The target is the sulfur reduction protein DsrE from Lactobacillales.

Target sequence: MHKVVFHIDEPEKWPHTLSNITNLLDYGKVNQETYEIVVLVNGDAITGYLDETLRNSIEQFNEEGIGFHACNNSMNSHHVKATDLPENVEIVSAGVADLVSLQEQGFAYVKA

Starting antibody Fv, numbered sequentially along each chain: VH: QVQLQESGPGLVKPSQTLSLTCSFSGFSVSLARIRAGWIRQPSGKGLEWLAYIYGLTRTHYNPSLKSRLTISKDTSKNQVSLKITSVTAADTAVYFCARVRRNILDYWGQGTLVTVSS VL: DIQMTQSTSSLSASVGDRVTITCRASQRIDELLAWYQQKPGKAVKLLIYYADVLESGVPSRFSGSGSGTDYTLTISSLQQEDFATYFCQQALNRPITFGQGTKLEIK

Predicted complex (target, then binder):
Amino acid sequence: MHKVVFHIDEPEKWPHTLSNITNLLDYGKVNQETYEIVVLVNGDAITGYLDETLRNSIEQFNEEGIGFHACNNSMNSHHVKATDLPENVEIVSAGVADLVSLQEQGFAYVKA
Amino acid sequence: QVQLQESGPGLVKPSQTLSLTCSFSGFSVSLARIRAGWIRQPSGKGLEWLAYIYGLTRTHYNPSLKSRLTISKDTSKNQVSLKITSVTAADTAVYFCARVRRNILDYWGQGTLVTVSS
Amino acid sequence: DIQMTQSTSSLSASVGDRVTITCRASQRIDELLAWYQQKPGKAVKLLIYYADVLESGVPSRFSGSGSGTDYTLTISSLQQEDFATYFCQQALNRPITFGQGTKLEIK
């Protein structure tokens, strides 16, 4: 089992990051490798959780077991309420602290 | 129609391992996608969080009990299990399982009483 | 860990009363707070989440408010079935933590 956290902090990075997740899952299927994937979103990228197209992609990735995290500090600075988030998005108090914790648990860091 | 039901031994002797199972039914998604947790309540006391599991490997344990706790999923049986090793009288409580959504506990089981007594 | 304090462990009231139950967090939790109702032998029931959002199926006499570290649950006109223990829970940080509970009793 491999563990990876993708970090998105800029809105324009969402499509490329989601494409890379698909590519990683496809690579794992071909090579019989499994990945536990987390996506941590902070900064201006937090507004991506309000985008209808991205919300649909997030739901599809949730079906595949991918965990999406939202930085509460970024939500506050961008006026994103907990009720605005897609289903099953996890709120973390500080995105940077979540990234540190995940890496200490053995998650490889991949910058968008 | 969403239901959670705890199952446990009722009575456990000190130093043994307590095993609990939570059965999930009525959900539209597989248990692999469901975040689940265990909470306990000793008689006349408050709620104490024990463990959560989400995804396949992401677990979080109460730090004060971490070395004694194991939470796991069996997706083929739609069950989430908790084991507590080396039990004492202090582990006597009602044990609840719950679904975790958006960091809240939106569905709870009815609870199962476990008594630790010689 | 974020500690949740319900300074009142027991509160007496009569049917028809307006009742408030308070909860204080050890740090700001940005309205990420839930309220639960517990009756003996019953599954715990979610009443309010995110400080002021009423869960589906919960009577409108229940409401929540607060910000920062201080939160309240209000029952506008107490009914016989509302005598229970009420817990708050913070939803900001792991580990998830609960207040000690406030038991609402018949006066």
């Amino acid at each position: 089992m491999h563990k990876v956290v993708f970090h998105i902090d800029e809105p324009e990075k969402w499509p490329h990051t989601l494409s890379n997740i698909t590519n990683l899952l496809d690579y794992g299927k071909v090579n019989q490798e499994t990945y536990e994937i987390v996506v941590l979103v902070n900064g201006d990228a937090i507004t991506g959780y309000l985008d209808e197209t991205l919300r649909n992609s997030i739901e599809q990735f949730n079906e595949e077991g991918i965990g999406f995290h939202a930085c509460n500090n970024s939500m506050n600075s961008h006026h994103v309420k907990a009720t605005d988030l897609p289903e099953n998005v996890e709120i973390v108090s500080a995105g940077v602290a979540d990234l540190v914790s995940l890496q200490e648990q053995g998650f490889a860091y991949v910058k968008a | 129609q969403v239901q959670l039901q705890e199952s446990g031994p009722g009575l456990v002797k000190p130093s043994q391992t307590l095993s609990l199972t939570c059965s999930f039914s009525g959900f539209s998604v597989s248990l692999a996608r469901i975040r689940a947790g265990w909470i306990r309540q000793p008689s006349g006391k408050g709620l104490e969080w024990l463990a959560y599991i989400y995804g396949l490997t992401r677990t979080h344990y109460n730090p004060s009990l971490k070395s004694r706790l194991t939470i796991s999923k069996d997706t083929s049986k739609n069950q989430v299990s908790l084991k507590i090793t080396s039990v004492t009288a202090a582990d006597t409580a009602v044990y609840f399982c719950a679904r975790v959504r958006r960091n809240i506990l939106d569905y709870w089981g009815q609870g199962t009483l476990v008594t630790v007594s010689s | 860990d974020i500690q949740m304090t319900q300074s009142t462990s027991s509160l007496s009231a009569s049917v028809g009363d307006r009742v408030t139950i308070t909860c204080r967090a050890s740090q700001r939790i940005d309205e990420l707070l839930a309220w639960y109702q517990q009756k003996p032998g019953k599954a715990v029931k979610l009443l309010i989440y995110y400080a002021d959002v009423l869960e589906s199926g919960v009577p409108s006499r229940f409401s929540g408010s607060g910000s920062g570290t201080d939160y309240t649950l209000t029952i506008s006109s107490l009914q016989q079935e509302d005598f229970a223990t009420y817990f708050c829970q913070q939803a900001l940080n792991r580990p998830i933590t609960f207040g000690q509970g406030t038991k609402l009793e018949i006066k």

All structures and binding outcomes here are computed predictions, not measurements.

## Heavy-chain Gly55Leu

Carrying heavy-chain Gly55Leu, the binder is predicted to attach about as firmly as the starting design, which remains the template until a variant surpasses it. In CDR-H2, glycine makes no steady contact, whereas leucine rests against target Glu36. Elsewhere, heavy-chain Tyr52 gains a hydrogen bond to target Glu90, and light-chain Arg94 loses its salt bridge to target Asp98.

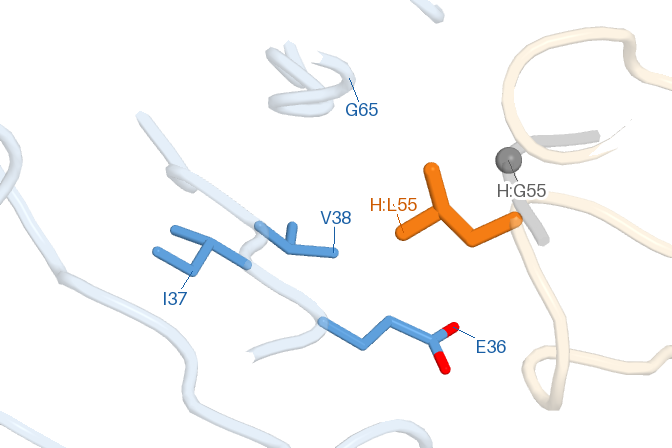
Heavy-chain Gly55Leu, with the old residue gray, the new orange, and target Glu36, Ile37, Val38 and Gly65 blue. These views use one predicted model apiece and draw its polar contacts as dashes; the text goes by what most predictions agree on, which may be fewer bonds.

## Heavy-chain Arg35Met/light-chain Asp30Ile

As a result of heavy-chain Arg35Met/light-chain Asp30Ile, predicted affinity decreases. Methionine gives up the CDR-H1 salt bridge to target Glu90. In CDR-L1, isoleucine lies against target Asn72 but cannot reproduce aspartate's hydrogen bonds to Asn72 and Asn76. Nonpolar groups probably suit these polar partners poorly, although neither replacement is isolated.

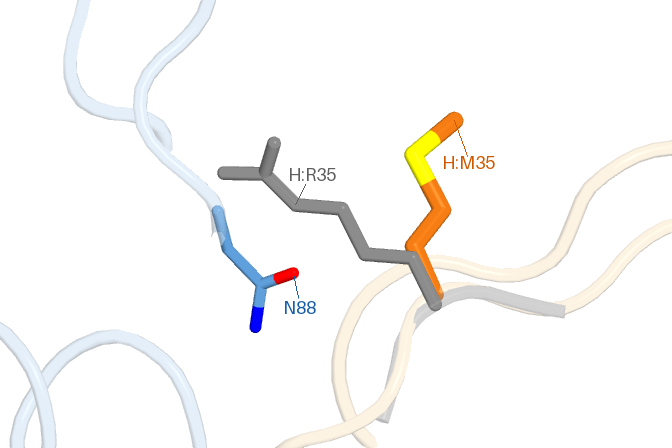
Heavy-chain Arg35Met near target Asn88, with the old binder superimposed on the new pose.

## Light-chain Leu92Arg

Light-chain Leu92Arg is expected to bind on par with the template. Leucine in CDR-L3 touches target Asn72 and Ser93; arginine keeps the Ser93 contact and hydrogen-bonds to target Asn73. Neighboring light-chain Asn93 and Arg94 lose their polar contacts, perhaps offsetting that gain.

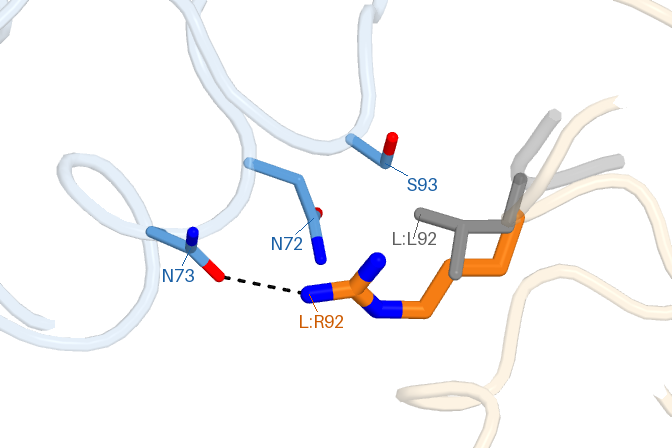
Light-chain Leu92Arg with target Asn72, Asn73 and Ser93.

## Heavy-chain Arg101Lys

Next to the template, the heavy-chain Arg101Lys variant is predicted to bind about equally well. Lysine preserves both the packing and the salt bridge between this CDR-H3 position and target Glu87, so either cation appears to serve.

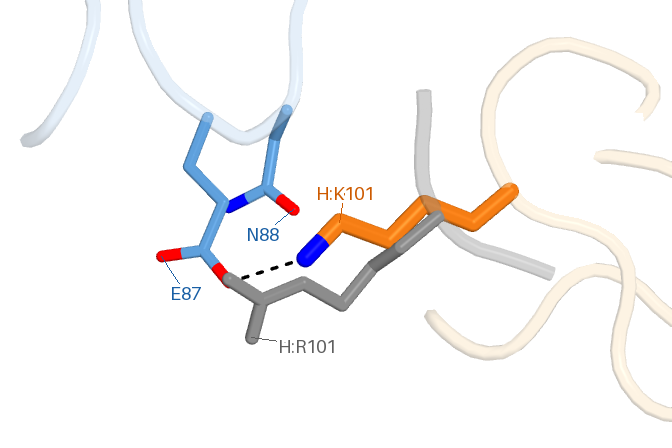
Heavy-chain Arg101Lys with target Glu87 and Asn88.

## Heavy-chain Arg35Thr/light-chain Asp30Thr

Computed affinity after heavy-chain Arg35Thr/light-chain Asp30Thr is essentially unchanged. The salt bridge to target Glu90 disappears again, but light-chain Thr30 retains the hydrogen bond to target Asn72 while releasing Asn76. Small polar residues seem acceptable where the nonpolar pair is not.

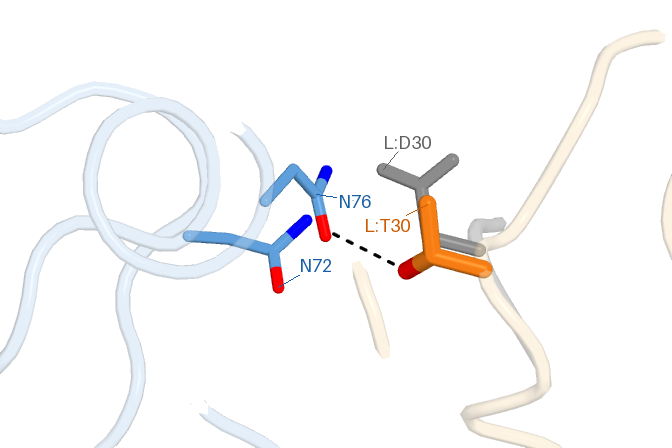
Light-chain Asp30Thr with target Asn72 and Asn76.

## Heavy-chain Arg33Lys/light-chain Arg94Lys

Carrying heavy-chain Arg33Lys/light-chain Arg94Lys, the binder is expected to attach with similar firmness. The CDR-H1 lysine moves a hydrogen bond from the backbone of target Asn62 to that of Glu63. The CDR-L3 lysine pairs with target Glu90 instead of Asp98, so each finds an alternative partner.

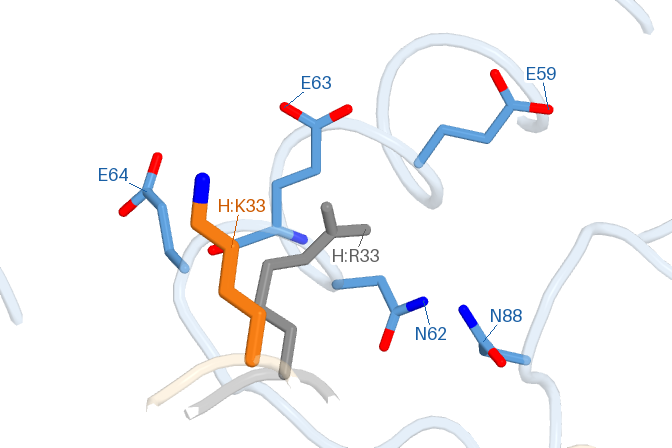
Heavy-chain Arg33Lys with target Glu59, Asn62, Glu63 and Glu64.

## Light-chain Tyr49His

With light-chain Tyr49His, modelled affinity holds. Neither residue at this framework position touches the target steadily, which probably explains the tolerance.

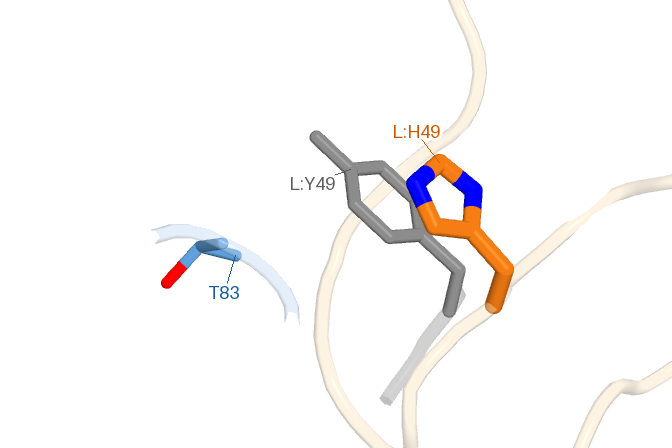
Light-chain Tyr49His near target Thr83.

## Heavy-chain Arg33Lys

Heavy-chain Arg33Lys alone leaves predicted binding level with the template. The hydrogen bond again moves to the backbone of target Glu63, and packing shifts from target Asn62 and Glu63 to Gly65. The bridge from light-chain Arg94 to target Asp98 lapses, as in several other neutral variants, suggesting that it contributes little.

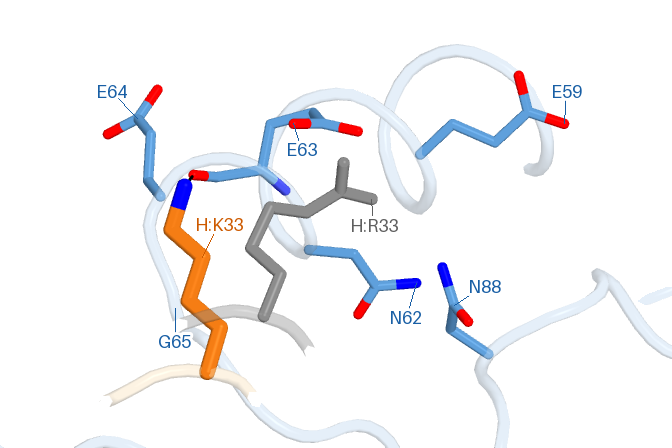
Heavy-chain Arg33Lys with target Asn62, Glu63 and Gly65.

## Heavy-chain Arg102Tyr/light-chain Asp30Glu

Compared with the template, heavy-chain Arg102Tyr/light-chain Asp30Glu is predicted to bind worse. In CDR-H3, tyrosine leans on target Glu87 and forfeits arginine's hydrogen bond to the Leu85 backbone. The longer light-chain glutamate keeps target Asn76 but loses Asn72, and heavy-chain Arg35 separates from target Glu90. Either replacement could be responsible.

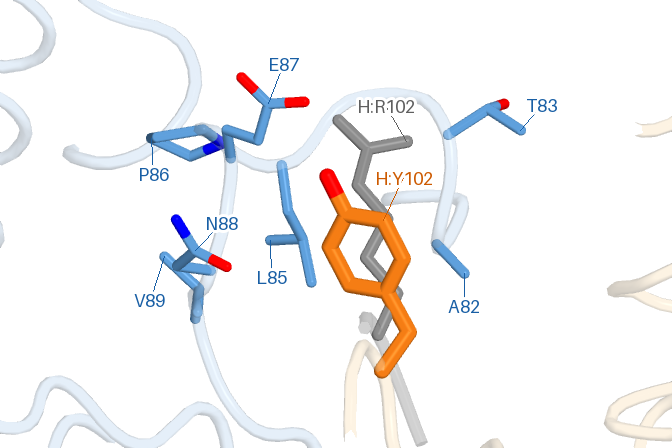
Heavy-chain Arg102Tyr with target Leu85, Pro86, Glu87 and their neighbors.

## Heavy-chain Tyr54Arg/Arg101Gly

Predicted affinity after heavy-chain Tyr54Arg/Arg101Gly is about the same. In CDR-H2, arginine turns tyrosine's packing against target Glu90 into a salt bridge, while glycine removes the CDR-H3 bridge to target Glu87. One ion pair may compensate for the other.

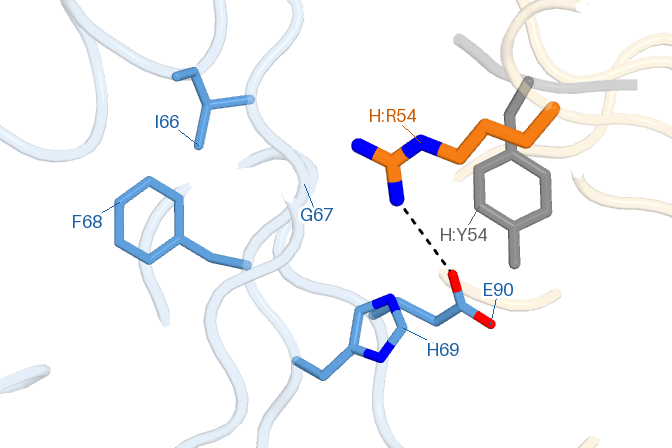
Heavy-chain Tyr54Arg with target Gly67, His69 and Glu90.

## Heavy-chain Asn103Leu/light-chain Arg94Asp

Carrying heavy-chain Asn103Leu/light-chain Arg94Asp, the binder is modelled to attach about as firmly as the template. The CDR-H3 asparagine only grazes target Glu90 and Ile91, and neither new residue makes a lasting contact. Salt bridges to target Asp98 and Glu87 vanish, while heavy-chain Arg102 settles against target Glu90 and Ile91. Even charge reversal thus appears tolerable at light-chain position 94.

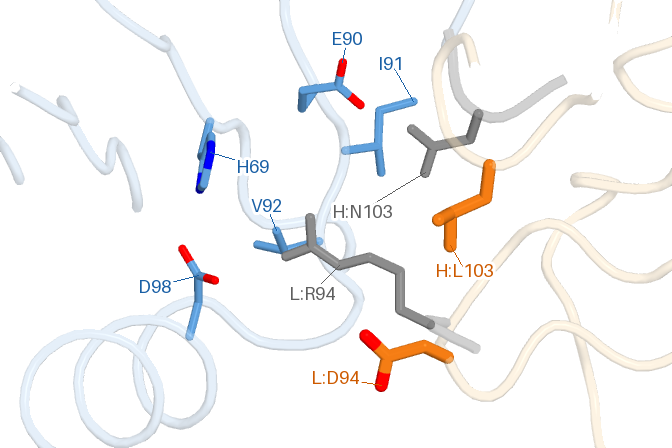
Light-chain Arg94Asp and heavy-chain Asn103Leu with target Glu90, Ile91 and Asp98.

## Heavy-chain Arg58Tyr

As a result of heavy-chain Arg58Tyr, predicted affinity increases greatly, and this variant becomes the template. Arginine at this CDR-H2 position pairs with target Glu36 and touches Val38 and Phe107. Tyrosine instead nestles among target His69, Ser101, Leu102, Gln105 and Phe107, hydrogen-bonds to Asp98 and Ser101, and holds Glu36 through its own backbone. Heavy-chain Thr59 also gains a hydrogen bond to target Gln105.

The likely explanation is that a rigid ring fills a partly nonpolar site between helix and strand, while its hydroxyl satisfies the polar groups there.

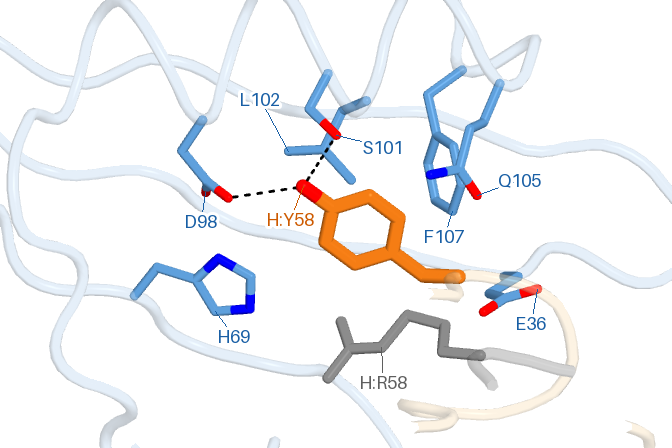
Heavy-chain Arg58Tyr with target Glu36, His69, Asp98, Ser101, Leu102, Gln105 and Phe107.

## Heavy-chain Gly55Leu/light-chain Arg94Phe

Heavy-chain Gly55Leu/light-chain Arg94Phe is expected to bind more tightly than the template, and both replacements are carried forward. Where glycine only brushes target Glu36, leucine packs against Glu36 and Gly67, and heavy-chain Leu56 and Thr57 close onto the same glutamate. Phenylalanine makes no steady contact, replacing an arginine that now just skims target Val92 and Asp98. Closer CDR-H2 packing may explain the gain, but Gly55Leu alone is neutral on the earlier template, so neither replacement can take sole credit.

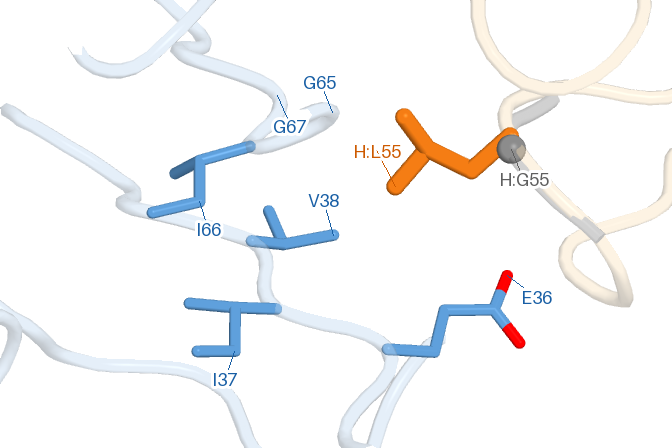
Heavy-chain Gly55Leu with target Glu36, Val38 and Gly67.

## Heavy-chain Tyr58Asn

Next to the template, the heavy-chain Tyr58Asn variant is predicted to bind worse, so tyrosine stays. Asparagine keeps the backbone bond to target Glu36, touches Leu102 and Phe107, and hydrogen-bonds to Gln105. It no longer reaches target His69, Asp98 or Ser101, suggesting that polarity cannot substitute for the ring's size.

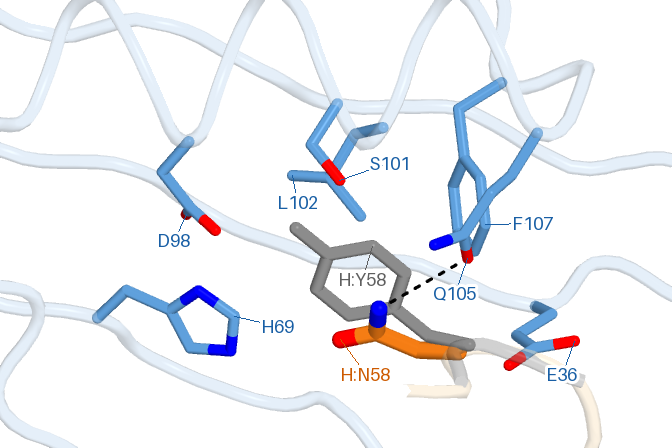
Heavy-chain Tyr58Asn with target His69, Asp98, Ser101, Leu102, Gln105 and Phe107.

## Heavy-chain Arg35Asn

Computed affinity after heavy-chain Arg35Asn is improved, and the replacement joins the template. A hydrogen bond to target Glu90 succeeds the salt bridge, and heavy-chain Tyr54 regains its packing against that glutamate. A compact amide may leave more room for the ring and cost less to desolvate than arginine.

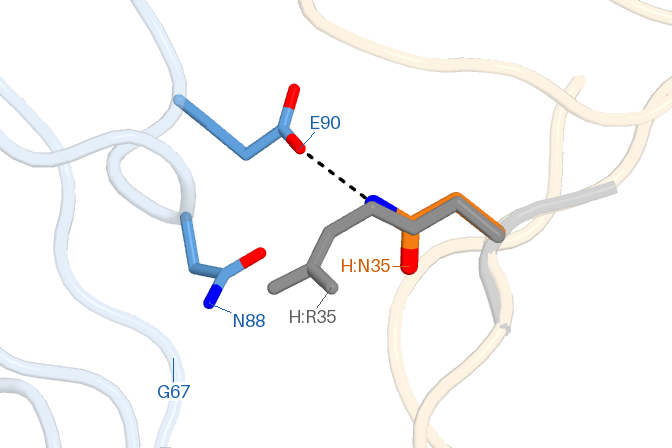
Heavy-chain Arg35Asn with target Gly67, Asn88 and Glu90.

## Light-chain Asp30Asn

Carrying light-chain Asp30Asn, the binder is predicted to attach with much the same firmness. The amide keeps the hydrogen bond to target Asn72 and drops Asn76, as threonine does. Farther away, heavy-chain Asn35 releases target Glu90 while heavy-chain Tyr54 gains contacts with target Gly67 and His69, possibly an even exchange.

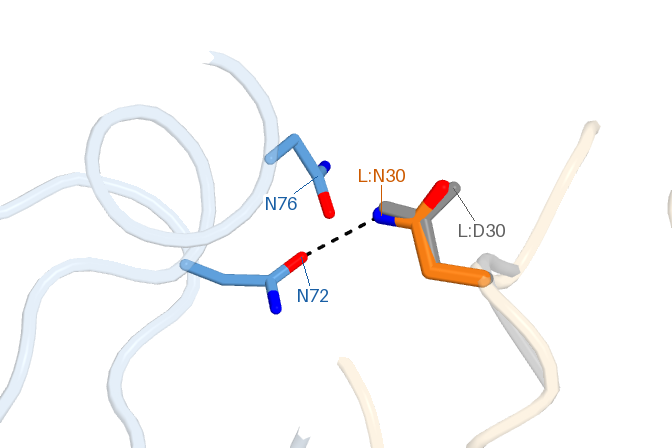
Light-chain Asp30Asn with target Asn72 and Asn76.

## Heavy-chain Leu105His/light-chain Asn93Asp

With heavy-chain Leu105His/light-chain Asn93Asp, predicted affinity holds. The CDR-H3 position has no steady target contact before or after. In CDR-L3, aspartate reproduces asparagine's hydrogen bond and packing with target Ser93, consistent with their similar shapes.

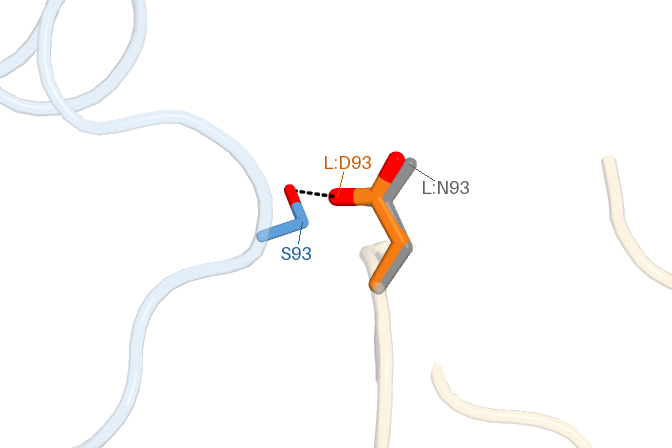
Light-chain Asn93Asp with target Ser93.

## Heavy-chain Leu55Asp/Thr57Ala

Heavy-chain Leu55Asp/Thr57Ala is expected to bind more loosely than the template. Aspartate abandons leucine's packing and puts a negative charge beside target Glu36. Alanine keeps its backbone bond to Glu36 but lacks threonine's side-chain hydrogen bonds to target Lys3 and Glu36. Repulsion and lost contacts may both contribute.

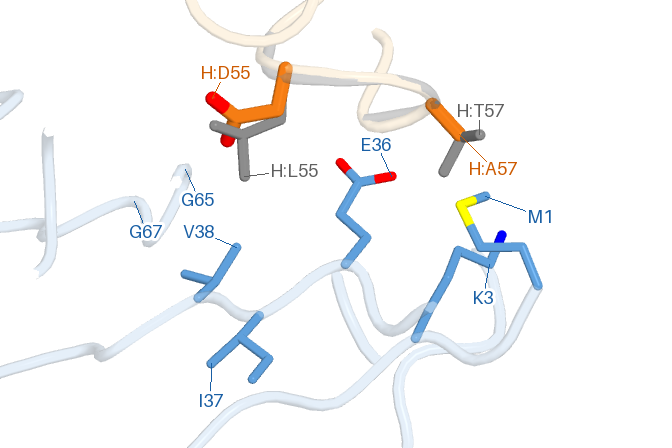
Heavy-chain Leu55Asp/Thr57Ala with target Lys3, Glu36 and Gly67.

## The design and its target

The best design overall carries heavy-chain Arg35Asn/Gly55Leu/Arg58Tyr and light-chain Arg94Phe. It is predicted to bind far better than the starting design, with a confidently modelled interface.

Final sequence: VH: QVQLQESGPGLVKPSQTLSLTCSFSGFSVSLARINAGWIRQPSGKGLEWLAYIYLLTYTHYNPSLKSRLTISKDTSKNQVSLKITSVTAADTAVYFCARVRRNILDYWGQGTLVTVSS VL: DIQMTQSTSSLSASVGDRVTITCRASQRIDELLAWYQQKPGKAVKLLIYYADVLESGVPSRFSGSGSGTDYTLTISSLQQEDFATYFCQQALNFPITFGQGTKLEIK

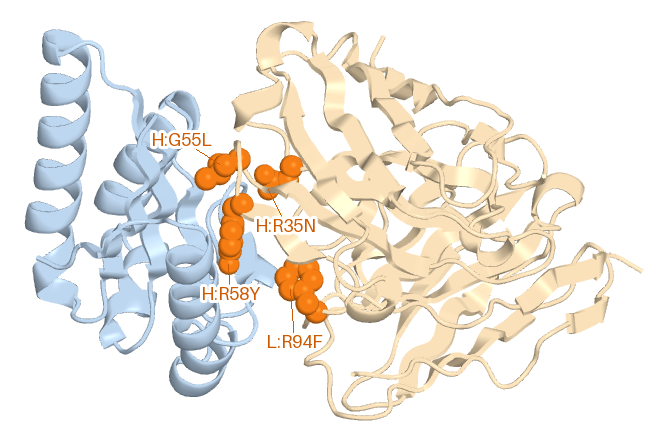
The final complex, with the target pale blue, the binder pale orange, and side chains that differ from the start as orange spheres.

The predictions favor an interface anchored by CDR-H2. The clearest preference is tyrosine at heavy-chain position 58, supplying both ring packing and hydrogen bonds to target Asp98 and Ser101. Around target Glu36, heavy-chain Leu55 and Thr57 are favored for nonpolar bulk and a hydroxyl, though that evidence comes from paired replacements. Facing target Glu90, heavy-chain position 35 does better with asparagine than arginine. At light-chain position 30, every tolerated residue is small, polar and hydrogen-bonded to target Asn72.

The salt bridges of heavy-chain Arg101 and light-chain Arg94 appear dispensable. The predictions disfavor shrinking heavy-chain Tyr58 to asparagine, and they also disfavor three pairings: nonpolar residues at heavy-chain 35 and light-chain 30, heavy-chain Tyr102 with light-chain Glu30, and an acid at heavy-chain 55 with loss of the hydroxyl at 57.